# Exploring an antibody interface with a ribonuclease P protein

The target is the protein component of ribonuclease P from Fastidiosibacteraceae, possibly just one domain of it. The site spans exposed strands and neighboring helices and loops, mixing hydrophobic side chains with lysines.

Target sequence: MLRNTLAKENILRGNEISAAFDHIFHKIYTPHFSFLIAEKSDEIPAVGVIIAKKKVKSAVKRNLCRRLIKESFRRHKHLFVGKAVVAIATKSAKSAQKGELWQSLEQFISASEVL

Starting antibody Fv: VH: QVQLQESGPGLVKPSETLSLTCTVSGGSISSSNYYWGWIRQPPGKGLEWIGSINYSGDTDYNPSLKSRVTISVDTSKNQFSLKMNSMTAADTAVYYCARLAKVRNRNGVVGNIYPIDYWGQGTLVTVSS VL: QSALTQPPSVSGAPGQRVAISCTGSSAKSEFRADVHWYQQLPRTAPKLLIYGNNQRPSGVPDRFSGSQSGTSASLVITGLQPEDEADYFCQSYDLIDDVTVFGTGTKVTVL

Predicted complex (target, then binder):
Amino acid sequence: MLRNTLAKENILRGNEISAAFDHIFHKIYTPHFSFLIAEKSDEIPAVGVIIAKKKVKSAVKRNLCRRLIKESFRRHKHLFVGKAVVAIATKSAKSAQKGELWQSLEQFISASEVL
Amino acid sequence: QVQLQESGPGLVKPSETLSLTCTVSGGSISSSNYYWGWIRQPPGKGLEWIGSINYSGDTDYNPSLKSRVTISVDTSKNQFSLKMNSMTAADTAVYYCARLAKVRNRNGVVGNIYPIDYWGQGTLVTVSS
Amino acid sequence: QSALTQPPSVSGAPGQRVAISCTGSSAKSEFRADVHWYQQLPRTAPKLLIYGNNQRPSGVPDRFSGSQSGTSASLVITGLQPEDEADYFCQSYDLIDDVTVFGTGTKVTVL
Repeated sequence: MLRNTLAKENILRGNEISAAFDHIFHKIYTPHFSFLIAEKSDEIPAVGVIIAKKKVKSAVKRNLCRRLIKESFRRHKHLFVGKAVVAIATKSAKSAQKGELWQSLEQFISASEVL
Repeated sequence: QVQLQESGPGLVKPSETLSLTCTVSGGSISSSNYYWGWIRQPPGKGLEWIGSINYSGDTDYNPSLKSRVTISVDTSKNQFSLKMNSMTAADTAVYYCARLAKVRNRNGVVGNIYPIDYWGQGTLVTVSS
Repeated sequence: QSALTQPPSVSGAPGQRVAISCTGSSAKSEFRADVHWYQQLPRTAPKLLIYGNNQRPSGVPDRFSGSQSGTSASLVITGLQPEDEADYFCQSYDLIDDVTVFGTGTKVTVL
């Protein structure tokens, strides 16, 4: 059984985010996050998170968003084999409650199941 | 049917401040579904986004204009406004107000993309001595 | 500056197909949202023609279609008609910086 963990190889670093974007093939927009999905040359699913401080000034809120995005990705890594996903917070994330942020992620996962 | 109408002076002297108001009718400015924008078009040229505002005052500005632009909203009058300082001849243009509306993705999810679904008719502002 | 690049003009005879490209010119073009298209008839305000790359609002004829591939988007007009003579602008949104960007515009001439 595949384990639902996030190792270092499942996290995109800054330079890896830029490189992944030469190969974007799909975009999914939800109320609080936009998701850009790229092909990878290897099978390892990876996620990157971009939350601009100017959009979400609270460090607590930014950390919550990062945690929820990573948790959602961790649970559904099987959908993203050979894919790189970059999640970008929208301005509305700054005032969204945890449940609303999670609903945005559930919409992303549902849209991803039909890829 | 929603309509947007620009109002303000058609002539502004160099170095003075442009002040325009957009009046929204047939719909409410007080909705989280919309942003309200200003766009300009110099004669014979393309479109340039100036900035956008929502009902709660959240704004975004074109970085090249940000130092001289203020956009504001007055929900009680169903209006939003543009002030642009230090006008020059290069600012001569038709100025449009616009509604930016949320749309659904193809998968039915209400997204965060906002095409302009209604434009005002535009008002020519000439900057001349 | 960071405008989206469009050809300045394209032309076709009535009934023909024309295509208009819309291409980002910077390294940051990959952070843009889907593309919208506007038609501006002479001496009028622009009007929404296509949104989300390929979706038509109610009332827009099906001879107008849009697509995206990589960092480029395209508007296609089939069955070109005299009333299609207008300026066409693409528009996108920078998802990082929250900046709206218009294309340079394309004049469509019907011969």

H: and L: mark the binder's heavy and light chains, each numbered sequentially. Residues without a prefix, including histidine H26, belong to the target. All structures and outcomes here are computed, so experiments might tell a different story. Each candidate is compared with the template, the best design so far.

## H:Y35F and L:D97E

What happens with Y to F at position H:35 and D to E at position L:97? The tyrosine grazes K91, while the aspartate salt-bridges to K54.

Result: The candidate scores far below the template. H:F35 has no stable contact, and L:E97 only brushes K54. Keeping the charge may not suffice when the reach changes, though either replacement could be responsible.

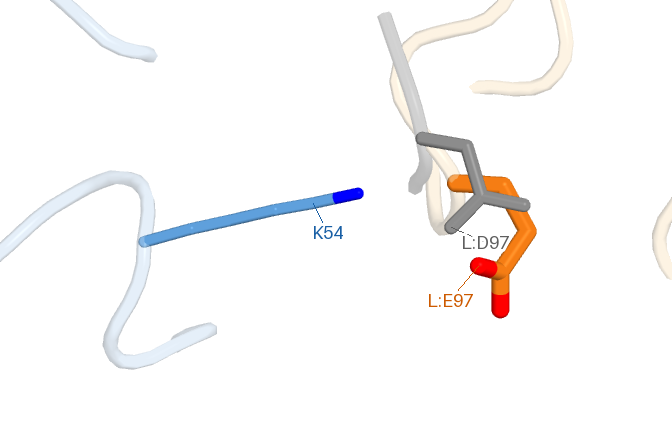
L:D97E near K54, with the old side chain gray, the new one orange and target residues blue. Only one of the repeated predictions is pictured each time, with dashes for its possible hydrogen bonds; only those that persist from model to model count as bonds in the text.

## L:D34L and L:D98Y

How do D to L at position L:34 and D to Y at position L:98 fare? L:D34 hydrogen-bonds to Y29, and L:D98 pairs with K55 and rests against K91.

Result: Binding is predicted to be greatly impaired. No reliable pose emerges, perhaps because two polar anchors disappear together.

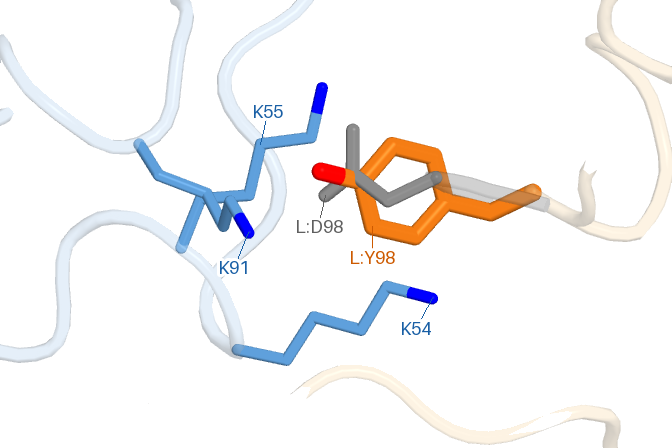
L:D98Y overlaid on the template's pose, with K54, K55 and K91.

## L:F31Y and L:D34N

What about F to Y at position L:31 and D to N at position L:34? The phenylalanine lies against F21, and the aspartate holds Y29.

Result: This pair is inferior by the score. L:Y31 merely skims F21, and L:N34 skims K27 and Y29. The lost hydrogen bonds suggest that an amide substitutes poorly here, although the added hydroxyl may also interfere.

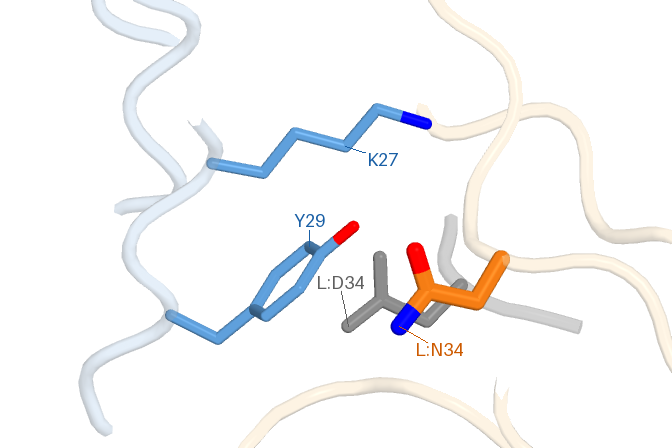
L:D34N beside K27 and Y29.

## H:N107Y and L:E30K

What follows from N to Y at position H:107 and E to K at position L:30? The asparagine touches A111, while the glutamate has no lasting contact.

Result: The candidate scores above the template and takes its place. H:Y107 hydrogen-bonds to H26 and covers I28, A111, V114 and L115. L:K30 hydrogen-bonds to S18, lies against F21 and salt-bridges to D22. A broad ring on a hydrophobic patch and a complementary charge could both help, outweighing a few contacts lost elsewhere.

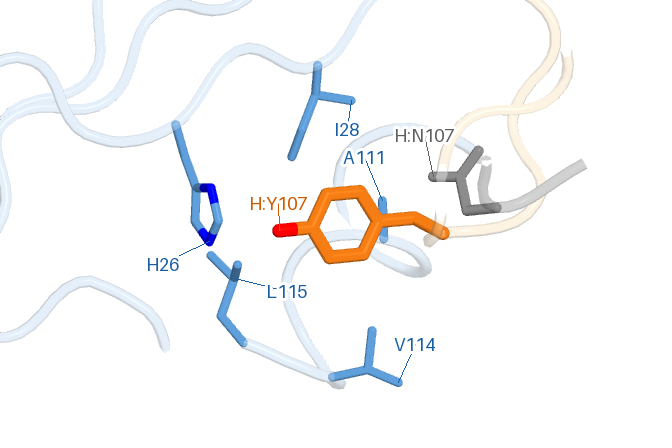
H:N107Y among H26, I28, A111, V114 and L115.

## H:I113L and L:L95S

What do I to L at position H:113 and L to S at position L:95 do? Both old residues contact Y29, and L:L95 also meets S34, L36, I88 and the K55 region.

Result: The score falls far below the template's, and the complex cannot be placed with confidence. Small, polar serine probably leaves hydrophobic surface uncovered, but its effect is not isolated.

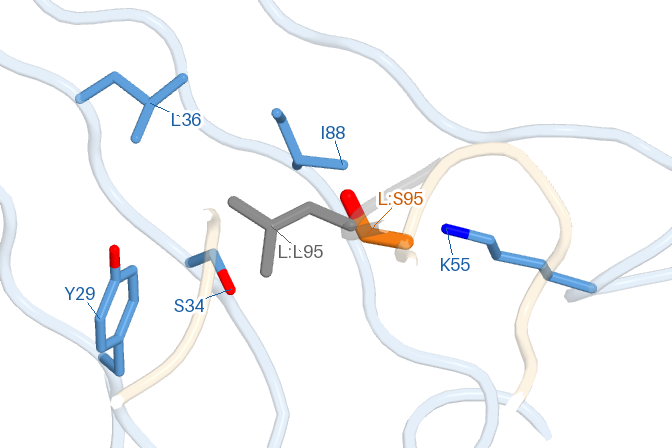
L:L95S with Y29, S34, L36, K55 and I88.

## H:D60Y and L:K30V

How does the interface take D to Y at position H:60 and K to V at position L:30? These residues form salt bridges with K91 and D22, respectively.

Result: The replacements are predicted to impair binding. H:Y60 leans on K91, while L:V30 makes no persistent contact. Losing both charge pairs is a plausible cause.

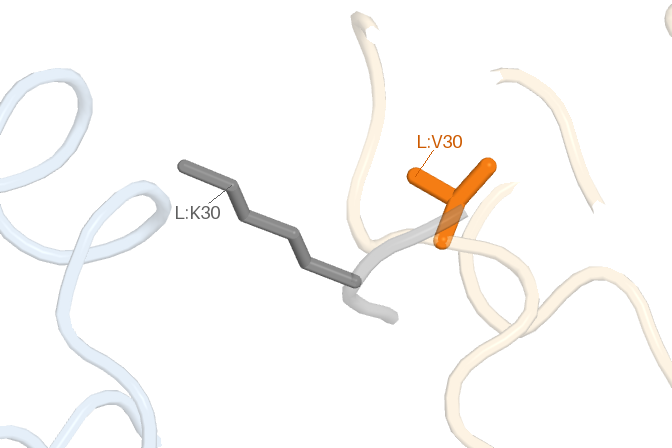
L:K30V, with the old binder overlaid on the new pose and no target residue near enough to draw.

## L:K30H and L:D34W

What comes of K to H at position L:30 and D to W at position L:34? The lysine engages S18, F21 and D22, and the aspartate grips Y29.

Result: By the score, this candidate is far inferior, and its pose is uncertain. Histidine lacks lysine's reach and dependable charge, and tryptophan may crowd Y29.

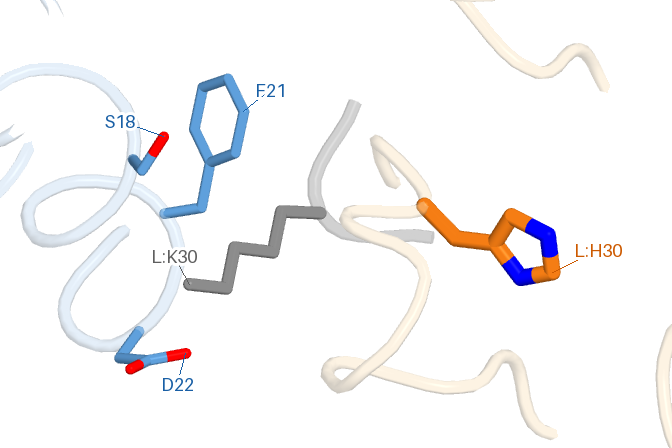
L:K30H with S18, F21 and D22.

## H:V110A and L:K30N

What if we make V to A at position H:110 and K to N at position L:30? The valine lightly touches Y29, T30, P31 and Q107, while the lysine bridges to D22.

Result: A large loss of binding is predicted, with no trustworthy pose. Asparagine cannot supply the salt bridge, and alanine might weaken support for the heavy-chain loop.

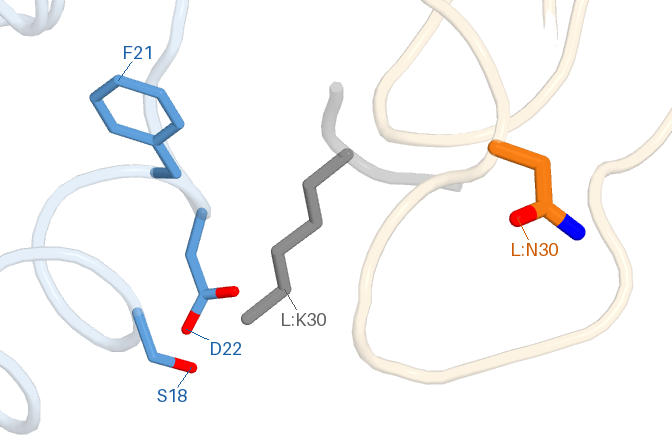
L:K30N overlaid on the template's pose, with S18, F21 and D22.

## H:R106K and L:F31W

Where do R to K at position H:106 and F to W at position L:31 lead? The arginine brushes H26, and the phenylalanine now nestles among I17, F21, L36, I50 and I88.

Result: The candidate scores about level with the template, which stays. Neither new residue keeps a stable contact, so the contacts do not explain the tie.

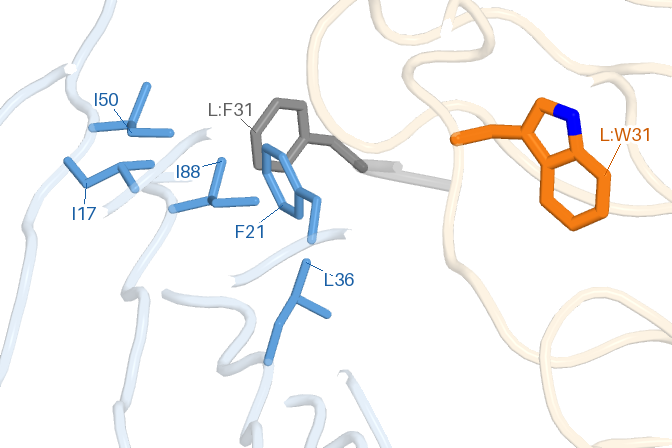
L:F31W with I17, F21, L36, I50 and I88.

## H:V109I

What does V to I at position H:109 do alone? The valine sits against T30 and Q107.

Result: It is predicted to improve binding and enters the template. Isoleucine keeps the same partners, so its extra carbon may simply fill the space more snugly.

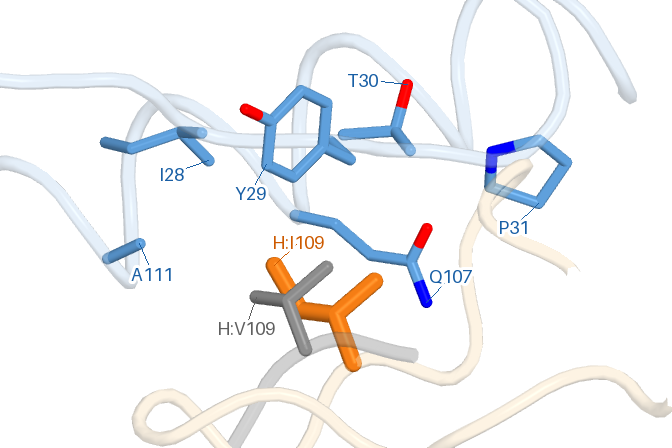
H:V109I near T30, Q107 and their neighbors.

## H:Y107L and L:F31M

How do Y to L at position H:107 and F to M at position L:31 compare? The tyrosine spans H26, A111, V114 and L115, while the phenylalanine occupies the patch around F21.

Result: The pair scores far below the template. H:L107 retains only A111, and L:M31 has no settled partner. Since tryptophan at L:31 also loses its contacts, yet ties, suspicion leans toward the missing tyrosine.

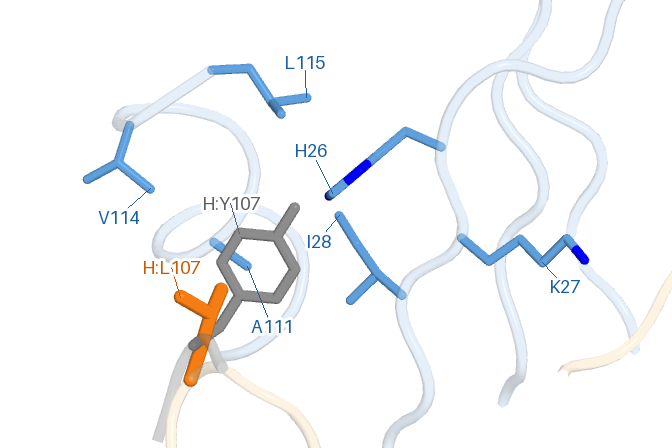
H:Y107L with H26, I28, A111, V114 and L115.

## L:D97M

What happens with D to M at position L:97? By now, the aspartate only grazes K54.

Result: Methionine is far inferior by the score, and no dependable pose is found. That faint contact hardly explains the drop. Given the earlier glutamate candidate, aspartate's short, charged side chain may matter for loop shape.

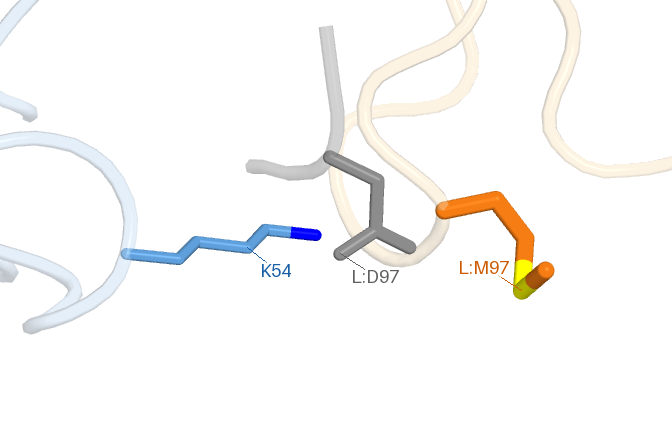
L:D97M overlaid on the template's pose, near K54.

## L:K30S and L:D98Y

What about K to S at position L:30 and D to Y at position L:98? The old residues pair with D22 and K55, respectively.

Result: Predicted binding is impaired. L:S30 has no regular contact, while L:Y98 meets K55, T90 and K91 and hydrogen-bonds to the A89 backbone. These gains apparently fail to repay two lost salt bridges.

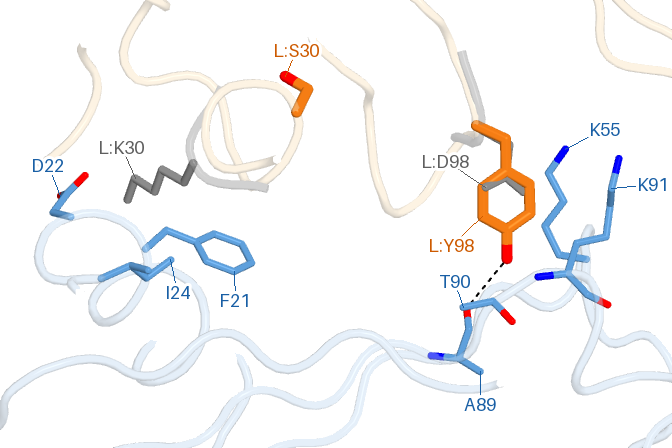
L:D98Y and L:K30S with F21, D22, K55, A89, T90 and K91.

## H:D60N and H:N112E

How do D to N at position H:60 and N to E at position H:112 play out? The aspartate salt-bridges to K91, and the asparagine hydrogen-bonds to S34 and touches T90.

Result: Superior by the score, this becomes the template. H:N60 hydrogen-bonds to K91, which also gains a salt bridge from H:D58 and a backbone hydrogen bond from H:T59. H:E112 lies against P31 and T90. The richer network around K91 may help, but neither replacement is tested alone.

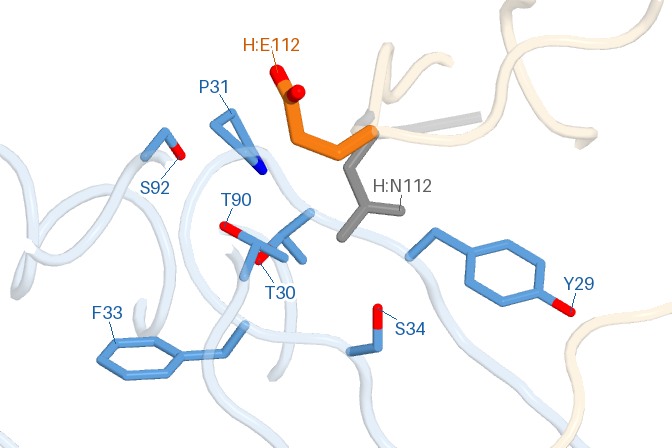
H:N112E with P31, S34, T90 and S92.

## L:R32F and L:T100V

What follows from R to F at position L:32 and T to V at position L:100? The arginine's backbone hydrogen-bonds to K27, and the threonine has no consistent contact.

Result: The candidate scores above the template, and both replacements carry forward. L:F32 keeps the backbone bond, L:V100 still has no steady partner, and H:E112 gains a hydrogen bond to S92. The benefit may be indirect, perhaps from removing positive charge near a lysine-rich surface.

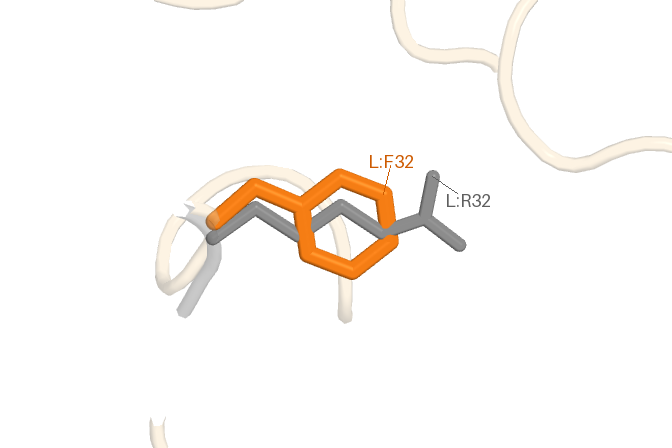
L:R32F, with no target residue near enough to draw.

## H:Y35W and L:Y93Q

What do Y to W at position H:35 and Y to Q at position L:93 bring? H:Y35 skims K91, and L:Y93 has no stable target contact.

Result: Predicted binding is essentially unchanged, so the template stays. H:W35 presses against K91, but H:D58 loses its salt bridge there, possibly an even trade.

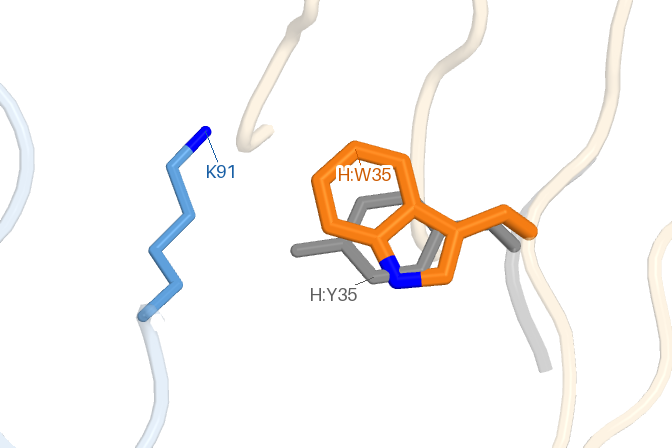
H:Y35W beside K91.

## The resulting design

The best design carries H:D60N, H:N107Y, H:V109I, H:N112E, L:E30K, L:R32F and L:T100V. It scores far above the start, with a confidently predicted interface.

Final sequence: VH: QVQLQESGPGLVKPSETLSLTCTVSGGSISSSNYYWGWIRQPPGKGLEWIGSINYSGDTNYNPSLKSRVTISVDTSKNQFSLKMNSMTAADTAVYYCARLAKVRNRYGIVGEIYPIDYWGQGTLVTVSS VL: QSALTQPPSVSGAPGQRVAISCTGSSAKSKFFADVHWYQQLPRTAPKLLIYGNNQRPSGVPDRFSGSQSGTSASLVITGLQPEDEADYFCQSYDLIDDVVVFGTGTKVTVL

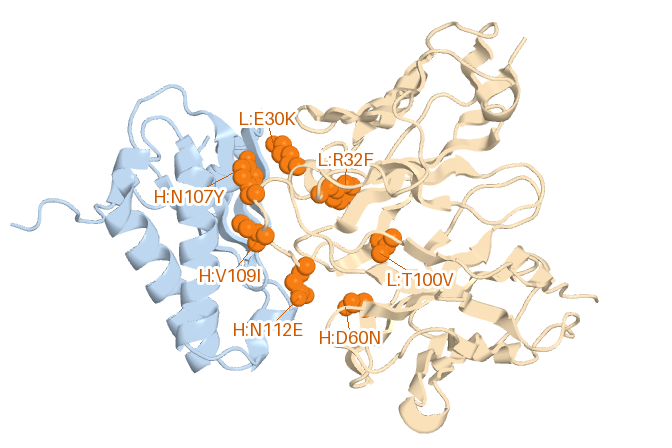
The final complex, with the target pale blue, the binder pale orange and changed side chains as orange spheres.

## What this target wants

The predictions favor aspartate at L:34 to hydrogen-bond with Y29, flanked by L:A33 and H:I113. They favor hydrophobic cover from L:L95 and L:I96 around I88, tyrosine at H:107 between H26 and the nearby helix, and isoleucine at H:109 against T30 and Q107.

The preferred charges are lysine at L:30 facing D22, and aspartates at L:98 and H:58 facing K55 and K91. Neutral H:N60 supports the latter contact, while H:E112 reaches S92.

The models argue against replacing L:D97, despite its faint contact. They also disfavor candidates that give up L:K30 or L:D34, or shrink L:L95 or H:Y107, though those warnings all come from paired replacements.